Sequence changes in a minibinder against a Streptomyces STAS domain-containing protein

The target is a STAS domain-containing protein from Streptomyces.

Target sequence: MSERTERSHRPDRETESTPDVDIVGRAAVVRPVGEIDIDTAPSLSRALAHALTFVATSRADRVVADCTRVTFCDSSGLNALLAARLRAVEAGTTIHLTNPAPQLQRLLQITGAATLFPRQDPT

Starting binder sequence: SIPAYLLALVLSGELVEMRKSPDIPGAEVFRLKRKRPAETLKRMFRAEGYTASVRKEGDLWRVLTKKN

The two are predicted to dock like this:
């Protein structure tokens, strides 16, 4: 009866969120935590690739990398983002960034890559 | 230009790491796989008025830059 119980207005999309991808409206959201470096960038790459499958199957329209909990991101992390962006463009979408840490902002600026990743305020 | 070159180095996987120097305030460190790109990056930074040096670090090439 009540929409807040078994029959929520958010059907299988929310229950199909995974540990590495959160589905929020039409966004497939990846929320890395901590440092993104050569040891952890592969996990970011896998999560972004997973998020893009939701776009490929029309479960999402875009990918968001939410960097609120990212404390450090080196060139390995930027490479992962750039590779994912290339795949996103092939699928007719892009990678949005939210809350990039100052160190990631510096990396985006010094490489000239800042314009490649639209900023999206957290919803 | 330095931004375009750095982006190319990121895309090719040639730039392994970029971070602030832990020892020298205002300095940045770039770690590259090959010598020639590291020497090129050094020369480009020097042309822009930076102090820049290259040294071999294990299997990588370390470029240290600091704006004067």
């Amino acid at each position: 009866m009540s929409e807040r119980t078994e029959r929520s207005h958010r059907p299988d999309r929310e229950t199909e969120s995974t540990p590495d991808v959160d589905i929020v409206g039409r966004a497939a959201v990846v929320r890395p935590v901590g440092e993104i470096d050569i040891d952890t960038a592969p996990s970011l790459s896998r999560a972004l690739a997973h998020a893009l499958t939701f776009v490929a199957t029309s479960r999402a329209d875009r990918v968001v990398a939410d960097c609120t909990r990212v404390t450090f991101c080196d060139s390995s992390g930027l490479n992962a983002l750039l590779a994912a962006r290339l795949r996103a463009v092939e699928a007719g979408t892009t990678i949005h960034l939210t809350n990039p840490a100052p160190q990631l902002q510096r990396l985006l600026q010094i490489t000239g890559a800042a314009t490649l990743f639209p900023r999206q305020d957290p919803t | 230009s330095i931004p375009a070159y750095l982006l190319a180095l990121v895309l090719s996987g040639e730039l392994v790491e970029m971070r602030k120097s832990p020892d020298i305030p205002g300095a940045e460190v770039f770690r590259l796989k090959r010598k020639r790109p590291a020497e090129t990056l050094k020369r480009m930074f020097r042309a822009e008025g930076y102090t820049a040096s290259v040294r071999k670090e294990g299997d990588l090439w370390r470029v240290l830059t600091k704006k004067n």

All structures and effects on binding described here come from computation, and none has been measured.

The first variant carries P3A, in the binder's first helix, and is predicted to be beneficial relative to the starting design. Alanine rests against target T111 as proline does, while binder E17 gains a contact with target F72. Alanine may suit the helix better, although the local contacts offer no clear explanation. This variant becomes the template, the design on which further changes are made and against which they are judged.

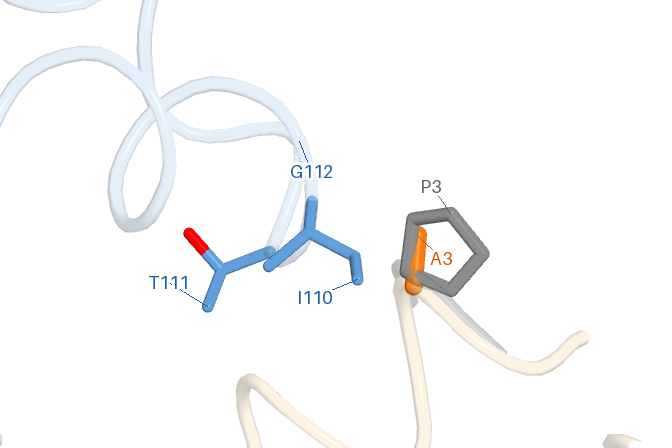
Binder change P3A beside target I110, T111 and G112, with the old side chain gray, the new one orange and target residues blue. The close-ups each come from a single predicted structure, whose polar contacts are dashed; the discussion ignores those that don't recur across predictions.

Making E17D and K20P together in the first strand is predicted to be strongly beneficial. Binder E17 touches target F72, whereas D17 touches both F72 and D74; position 20 has no stable target contact before or after. Binder V16 gains a backbone-to-backbone hydrogen bond with target S75, while V10 and L11 each lose a contact with target N79. The shorter aspartate may let the strand settle closer, but the two effects cannot be separated. Both changes join P3A in the template.

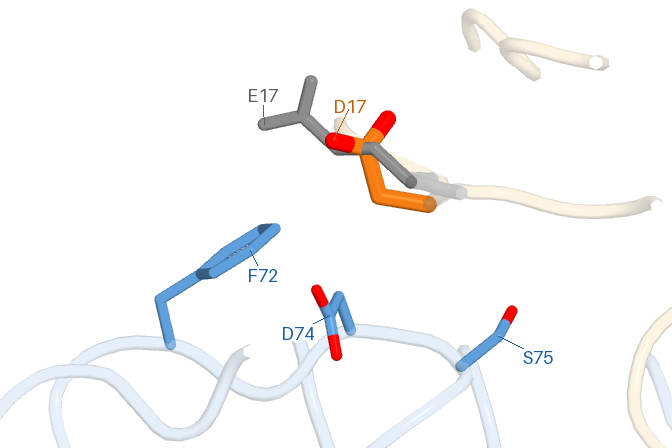
Binder change E17D with target F72, D74 and S75.

The D17S change is predicted to be deleterious. Serine stays against target D74 and adds a backbone hydrogen bond to target S75, but loses F72, and the bond between binder V16 and target S75 disappears. Aspartate's fit seems to matter more than any relief from removing a negative charge beside target D74. The template keeps D17.

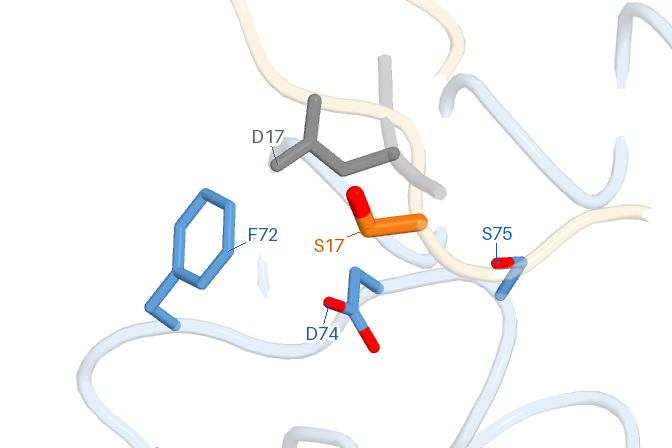
Binder change D17S with target F72, D74 and S75.

For L7I with L11E, both in the first helix, the prediction is strongly deleterious. In the template, L7 lies against target T111, and L11 grazes target N79 and L82. The variant cannot be placed reliably on the target, so its contacts are unknown. A beta-branched residue in the helix or a charge near the nonpolar target L82 could be responsible, and neither change is kept.

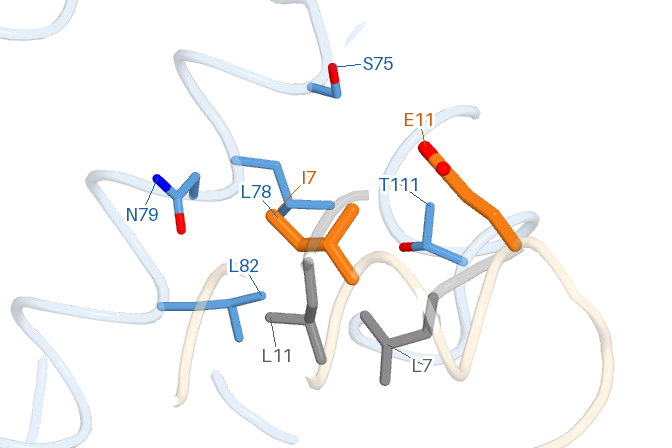
Binder changes L7I and L11E near target N79, L82 and T111.

F45S, in the second helix, is predicted to be strongly deleterious and is discarded. The phenylalanine only brushes target I110, serine makes no lasting contact, and binder D17 loses target F72. So light a direct contact hardly accounts for the effect, which suggests that the large ring supports the binder's own fold.

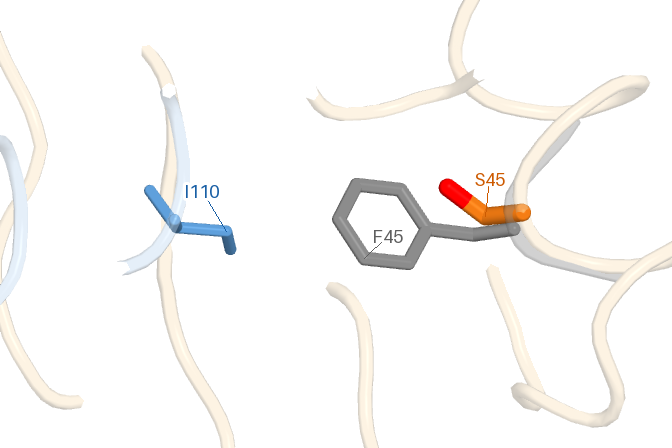
Binder change F45S with target I110.

A variant combining A3S in the first helix with M18H in the first strand is predicted to be highly deleterious. S3 stays against target T111 and adds a hydrogen bond to the backbone of target I110. H18 retains methionine's backbone hydrogen bond to target Q103 and its contact with L107, but loses R106. Binder V16 also loses its bond to target S75, and D17 parts from target F72 and D74. A rigid, polar ring may unseat the strand, though A3S could contribute. The template is unchanged.

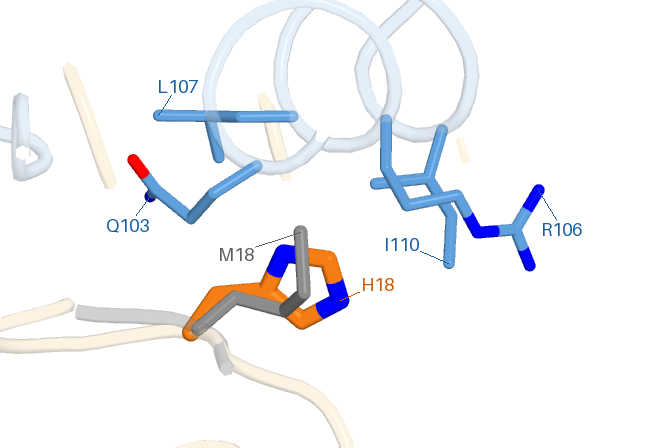
Binder change M18H with target Q103, R106, L107 and I110.

V10H, in the first helix, has a strongly deleterious predicted effect and is not retained. Valine nestles against target S75 and L78 and makes a backbone hydrogen bond to target N79. With histidine, no dependable binding arrangement emerges. Its ring is plausibly too large or too polar for this spot on the target helix.

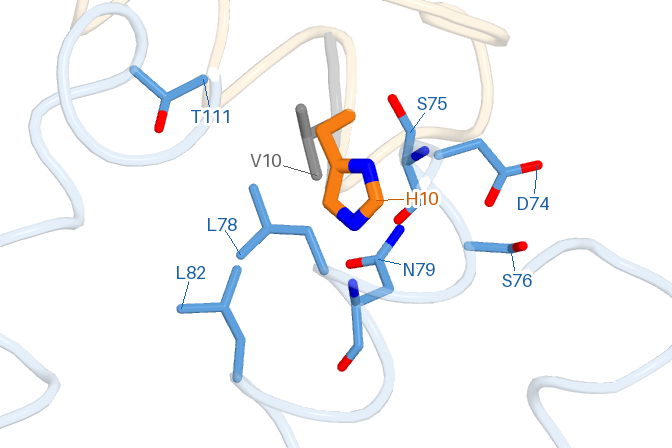
Binder change V10H, laid onto the template's pose, near target S75, L78 and N79.

Together, E14L in a loop and R62K in the fourth strand are predicted to be neutral. Neither position engages the target consistently with the old or new side chain, which probably explains the tolerance. The template keeps E14 and R62.

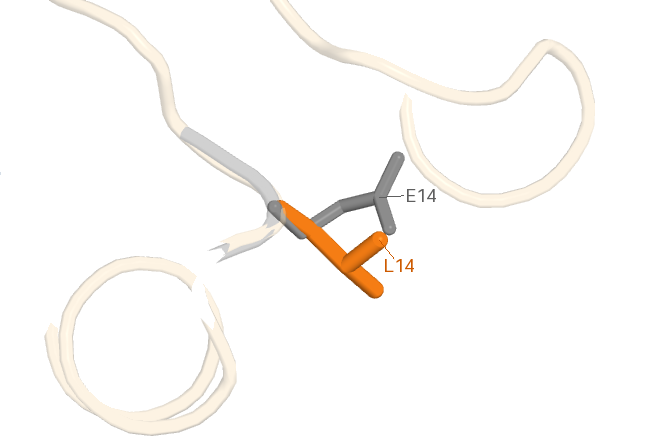
Binder change E14L, with no target residue near enough to be drawn.

Pairing V10R with D17E is predicted to be strongly deleterious. The template holds V10 against target S75 and L78 and D17 against target F72 and D74, but the variant has no trustworthy placement. Arginine brings a long, charged chain to a compact site, and glutamate restores the longer starting residue. Either could disturb the fit, and both are dropped.

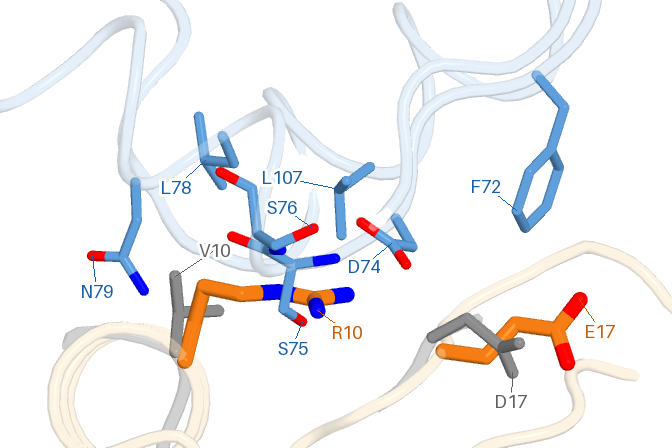
Binder changes V10R and D17E, laid onto the template's pose, near target F72, D74, S75 and L78.

The single change V10M is predicted to be highly deleterious. Valine's contacts with target S75, L78 and N79 give way to an uncertain binding arrangement. Because methionine is also nonpolar, hydrophobicity alone appears insufficient here, and valine's short, branched shape may be what fits. V10 stays in the template.

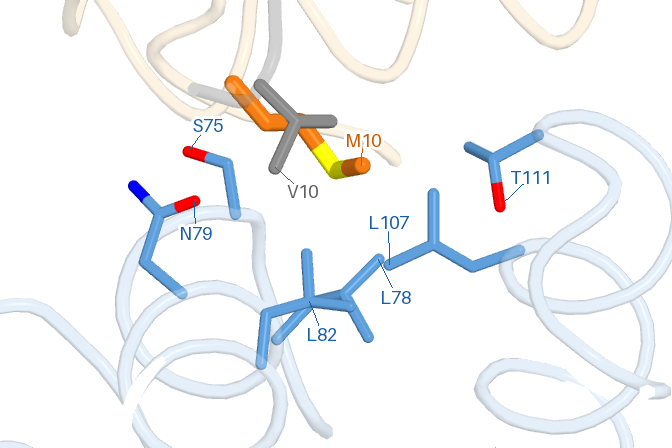
Binder change V10M near target S75, L78, N79 and L82.

With L7T, the predicted outcome is strongly deleterious. Threonine trades leucine's packing against target T111 for a hydrogen bond to that residue's backbone, and binder D17 loses target F72. The new bond apparently does not replace leucine's nonpolar surface. Threonine also shares beta branching with the isoleucine tried earlier, a feature that helices tend to disfavor. Leucine is retained.

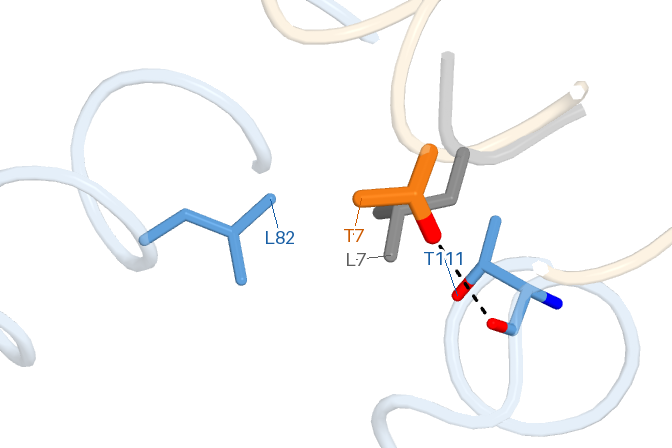
Binder change L7T with target L82 and T111.

L6E, in the first helix, is predicted to be strongly deleterious and is not carried forward. Leucine covers target I110 and T111, whereas the glutamate variant cannot be positioned with confidence. A likely reason is the cost of taking a carboxylate out of water and setting it against a largely nonpolar patch.

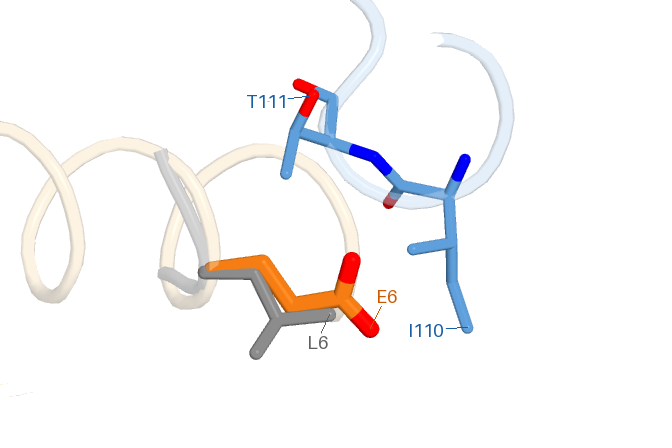
Binder change L6E, laid onto the template's pose, with target I110 and T111.

The combination of A3F and M18T is predicted to be highly deleterious. F3 reaches target I110 and G112 as well as T111. T18 keeps target R106 and L107 and adds I110, but lacks the backbone hydrogen bond to target Q103. Elsewhere, binder L11 and P20 gain contacts, while L6 loses target T111 and both D17 and R19 lose target F72. The added contacts may come at the price of shifting the binder from a better seat. Neither change can be singled out, and the template stands.

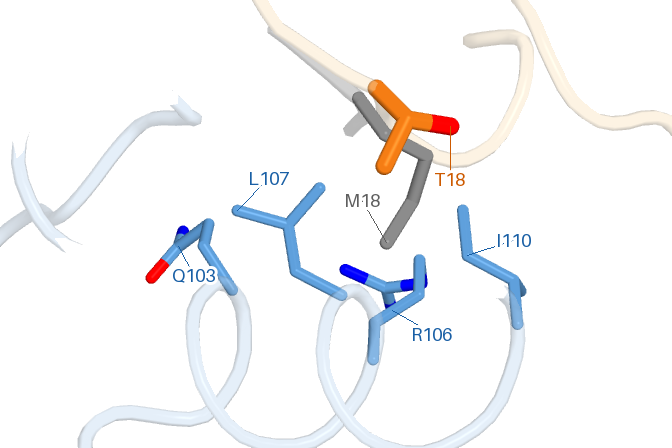
Binder change M18T with target Q103, R106, L107 and I110.

In the second strand, E28P gives a strongly deleterious prediction. Glutamate lies along target R106 and forms a salt bridge with it, whereas proline only skims target I110. The binder's first helix gains contacts with target N79 and L82, but binder L7, V16 and D17 lose their links to target T111, S75 and F72, respectively. Both the missing charge pair and distortion of the strand by proline may contribute. E28 is kept.

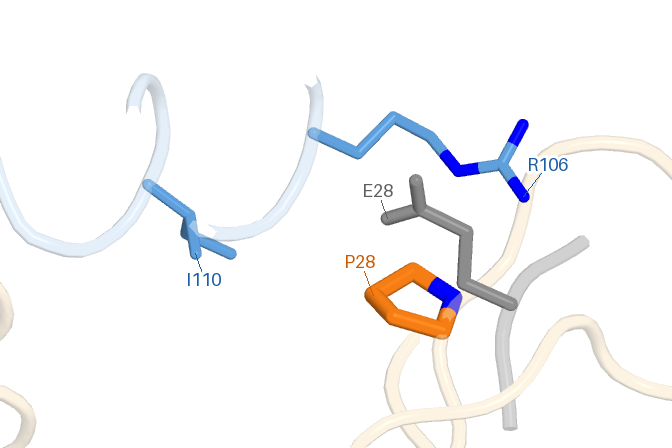
Binder change E28P with target R106 and I110.

Introducing L6W alongside D17S is predicted to be strongly deleterious. No reliable complex is obtained, leaving it unclear what replaces the contacts of L6 with target I110 and T111, or of D17 with target F72 and D74. D17S alone carries a smaller penalty, so the bulky tryptophan probably adds to the damage. Neither change enters the template.

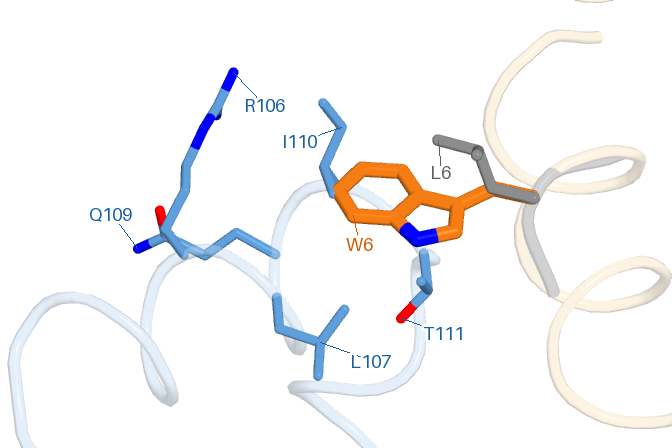
Binder change L6W, laid onto the template's pose, near target L107, I110 and T111.

V10N with the loop change L15T is predicted to be highly deleterious, and the pair is set aside. Both positions meet target S75 in the template, L15 through a backbone hydrogen bond, but the variant's placement is unresolved. A polar amide beside target L78 would fit the sensitivity already seen at position 10, although a role for L15T cannot be excluded.

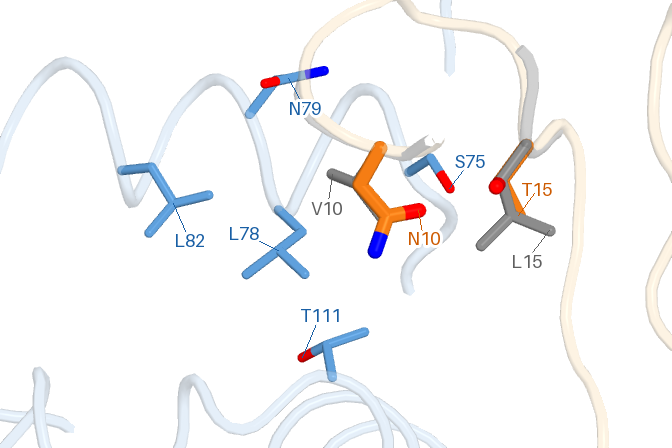
Binder changes V10N and L15T, laid onto the template's pose, near target S75, L78 and N79.

P20Q, in the first strand, is predicted to be neutral, and the template keeps proline. Neither residue holds a persistent contact with the target. Proline itself therefore seems unnecessary for the earlier gain from E17D with K20P, although removal of the lysine may still have mattered.

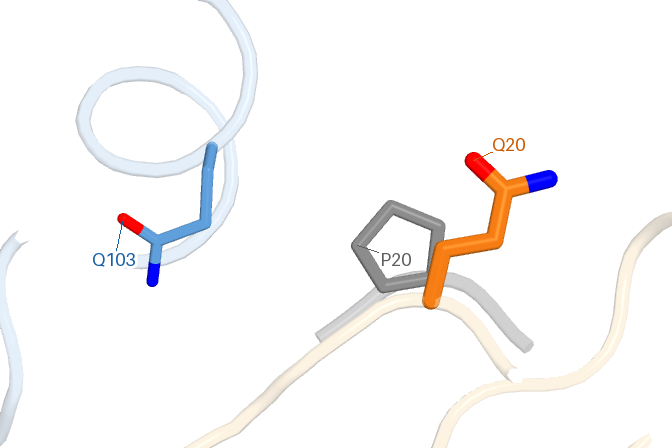
Binder change P20Q with target Q103.

The best design overall carries P3A, E17D and K20P. Together these changes are predicted to be strongly beneficial relative to the start, and the interface is modelled with confidence.

Final binder sequence: SIAAYLLALVLSGELVDMRPSPDIPGAEVFRLKRKRPAETLKRMFRAEGYTASVRKEGDLWRVLTKKN

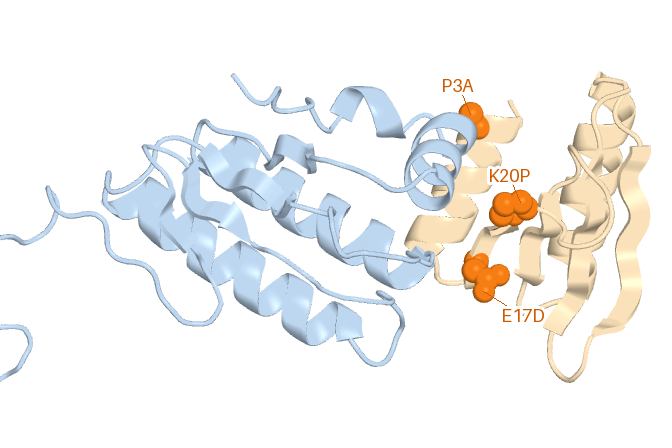
The final complex, with the target pale blue, the binder pale orange and side chains that differ from the start as orange spheres.

The predictions favor a binder whose first helix presents a closely fitted nonpolar face: alanine at 3 and leucine at 7 against target T111, leucine at 6 against target I110 and T111, and a compact valine at 10 against target S75 and L78. Beside the helix, binder L15 and V16 make backbone hydrogen bonds to target S75. The favored strands have aspartate at 17 against target F72 and D74, and glutamate at 28 paired with target R106. A flexible methionine at 18, across target R106 and L107, also seems preferred, though it is only replaced alongside other changes. Binder R19 and F30 touch target F72 and I110, respectively, but are untested, and binder F45 is worth keeping, probably for the fold.

Binder positions 14, 20 and 62 tolerate the changes made to the final template. The predictions argue against larger or more polar residues at 10, charge or probably extra bulk at 6, beta branching at 7, serine at 17 or 45, and proline at 28. They also caution against adding hydrogen bonds or contacts at the expense of the first strand's hold on target F72 and S75.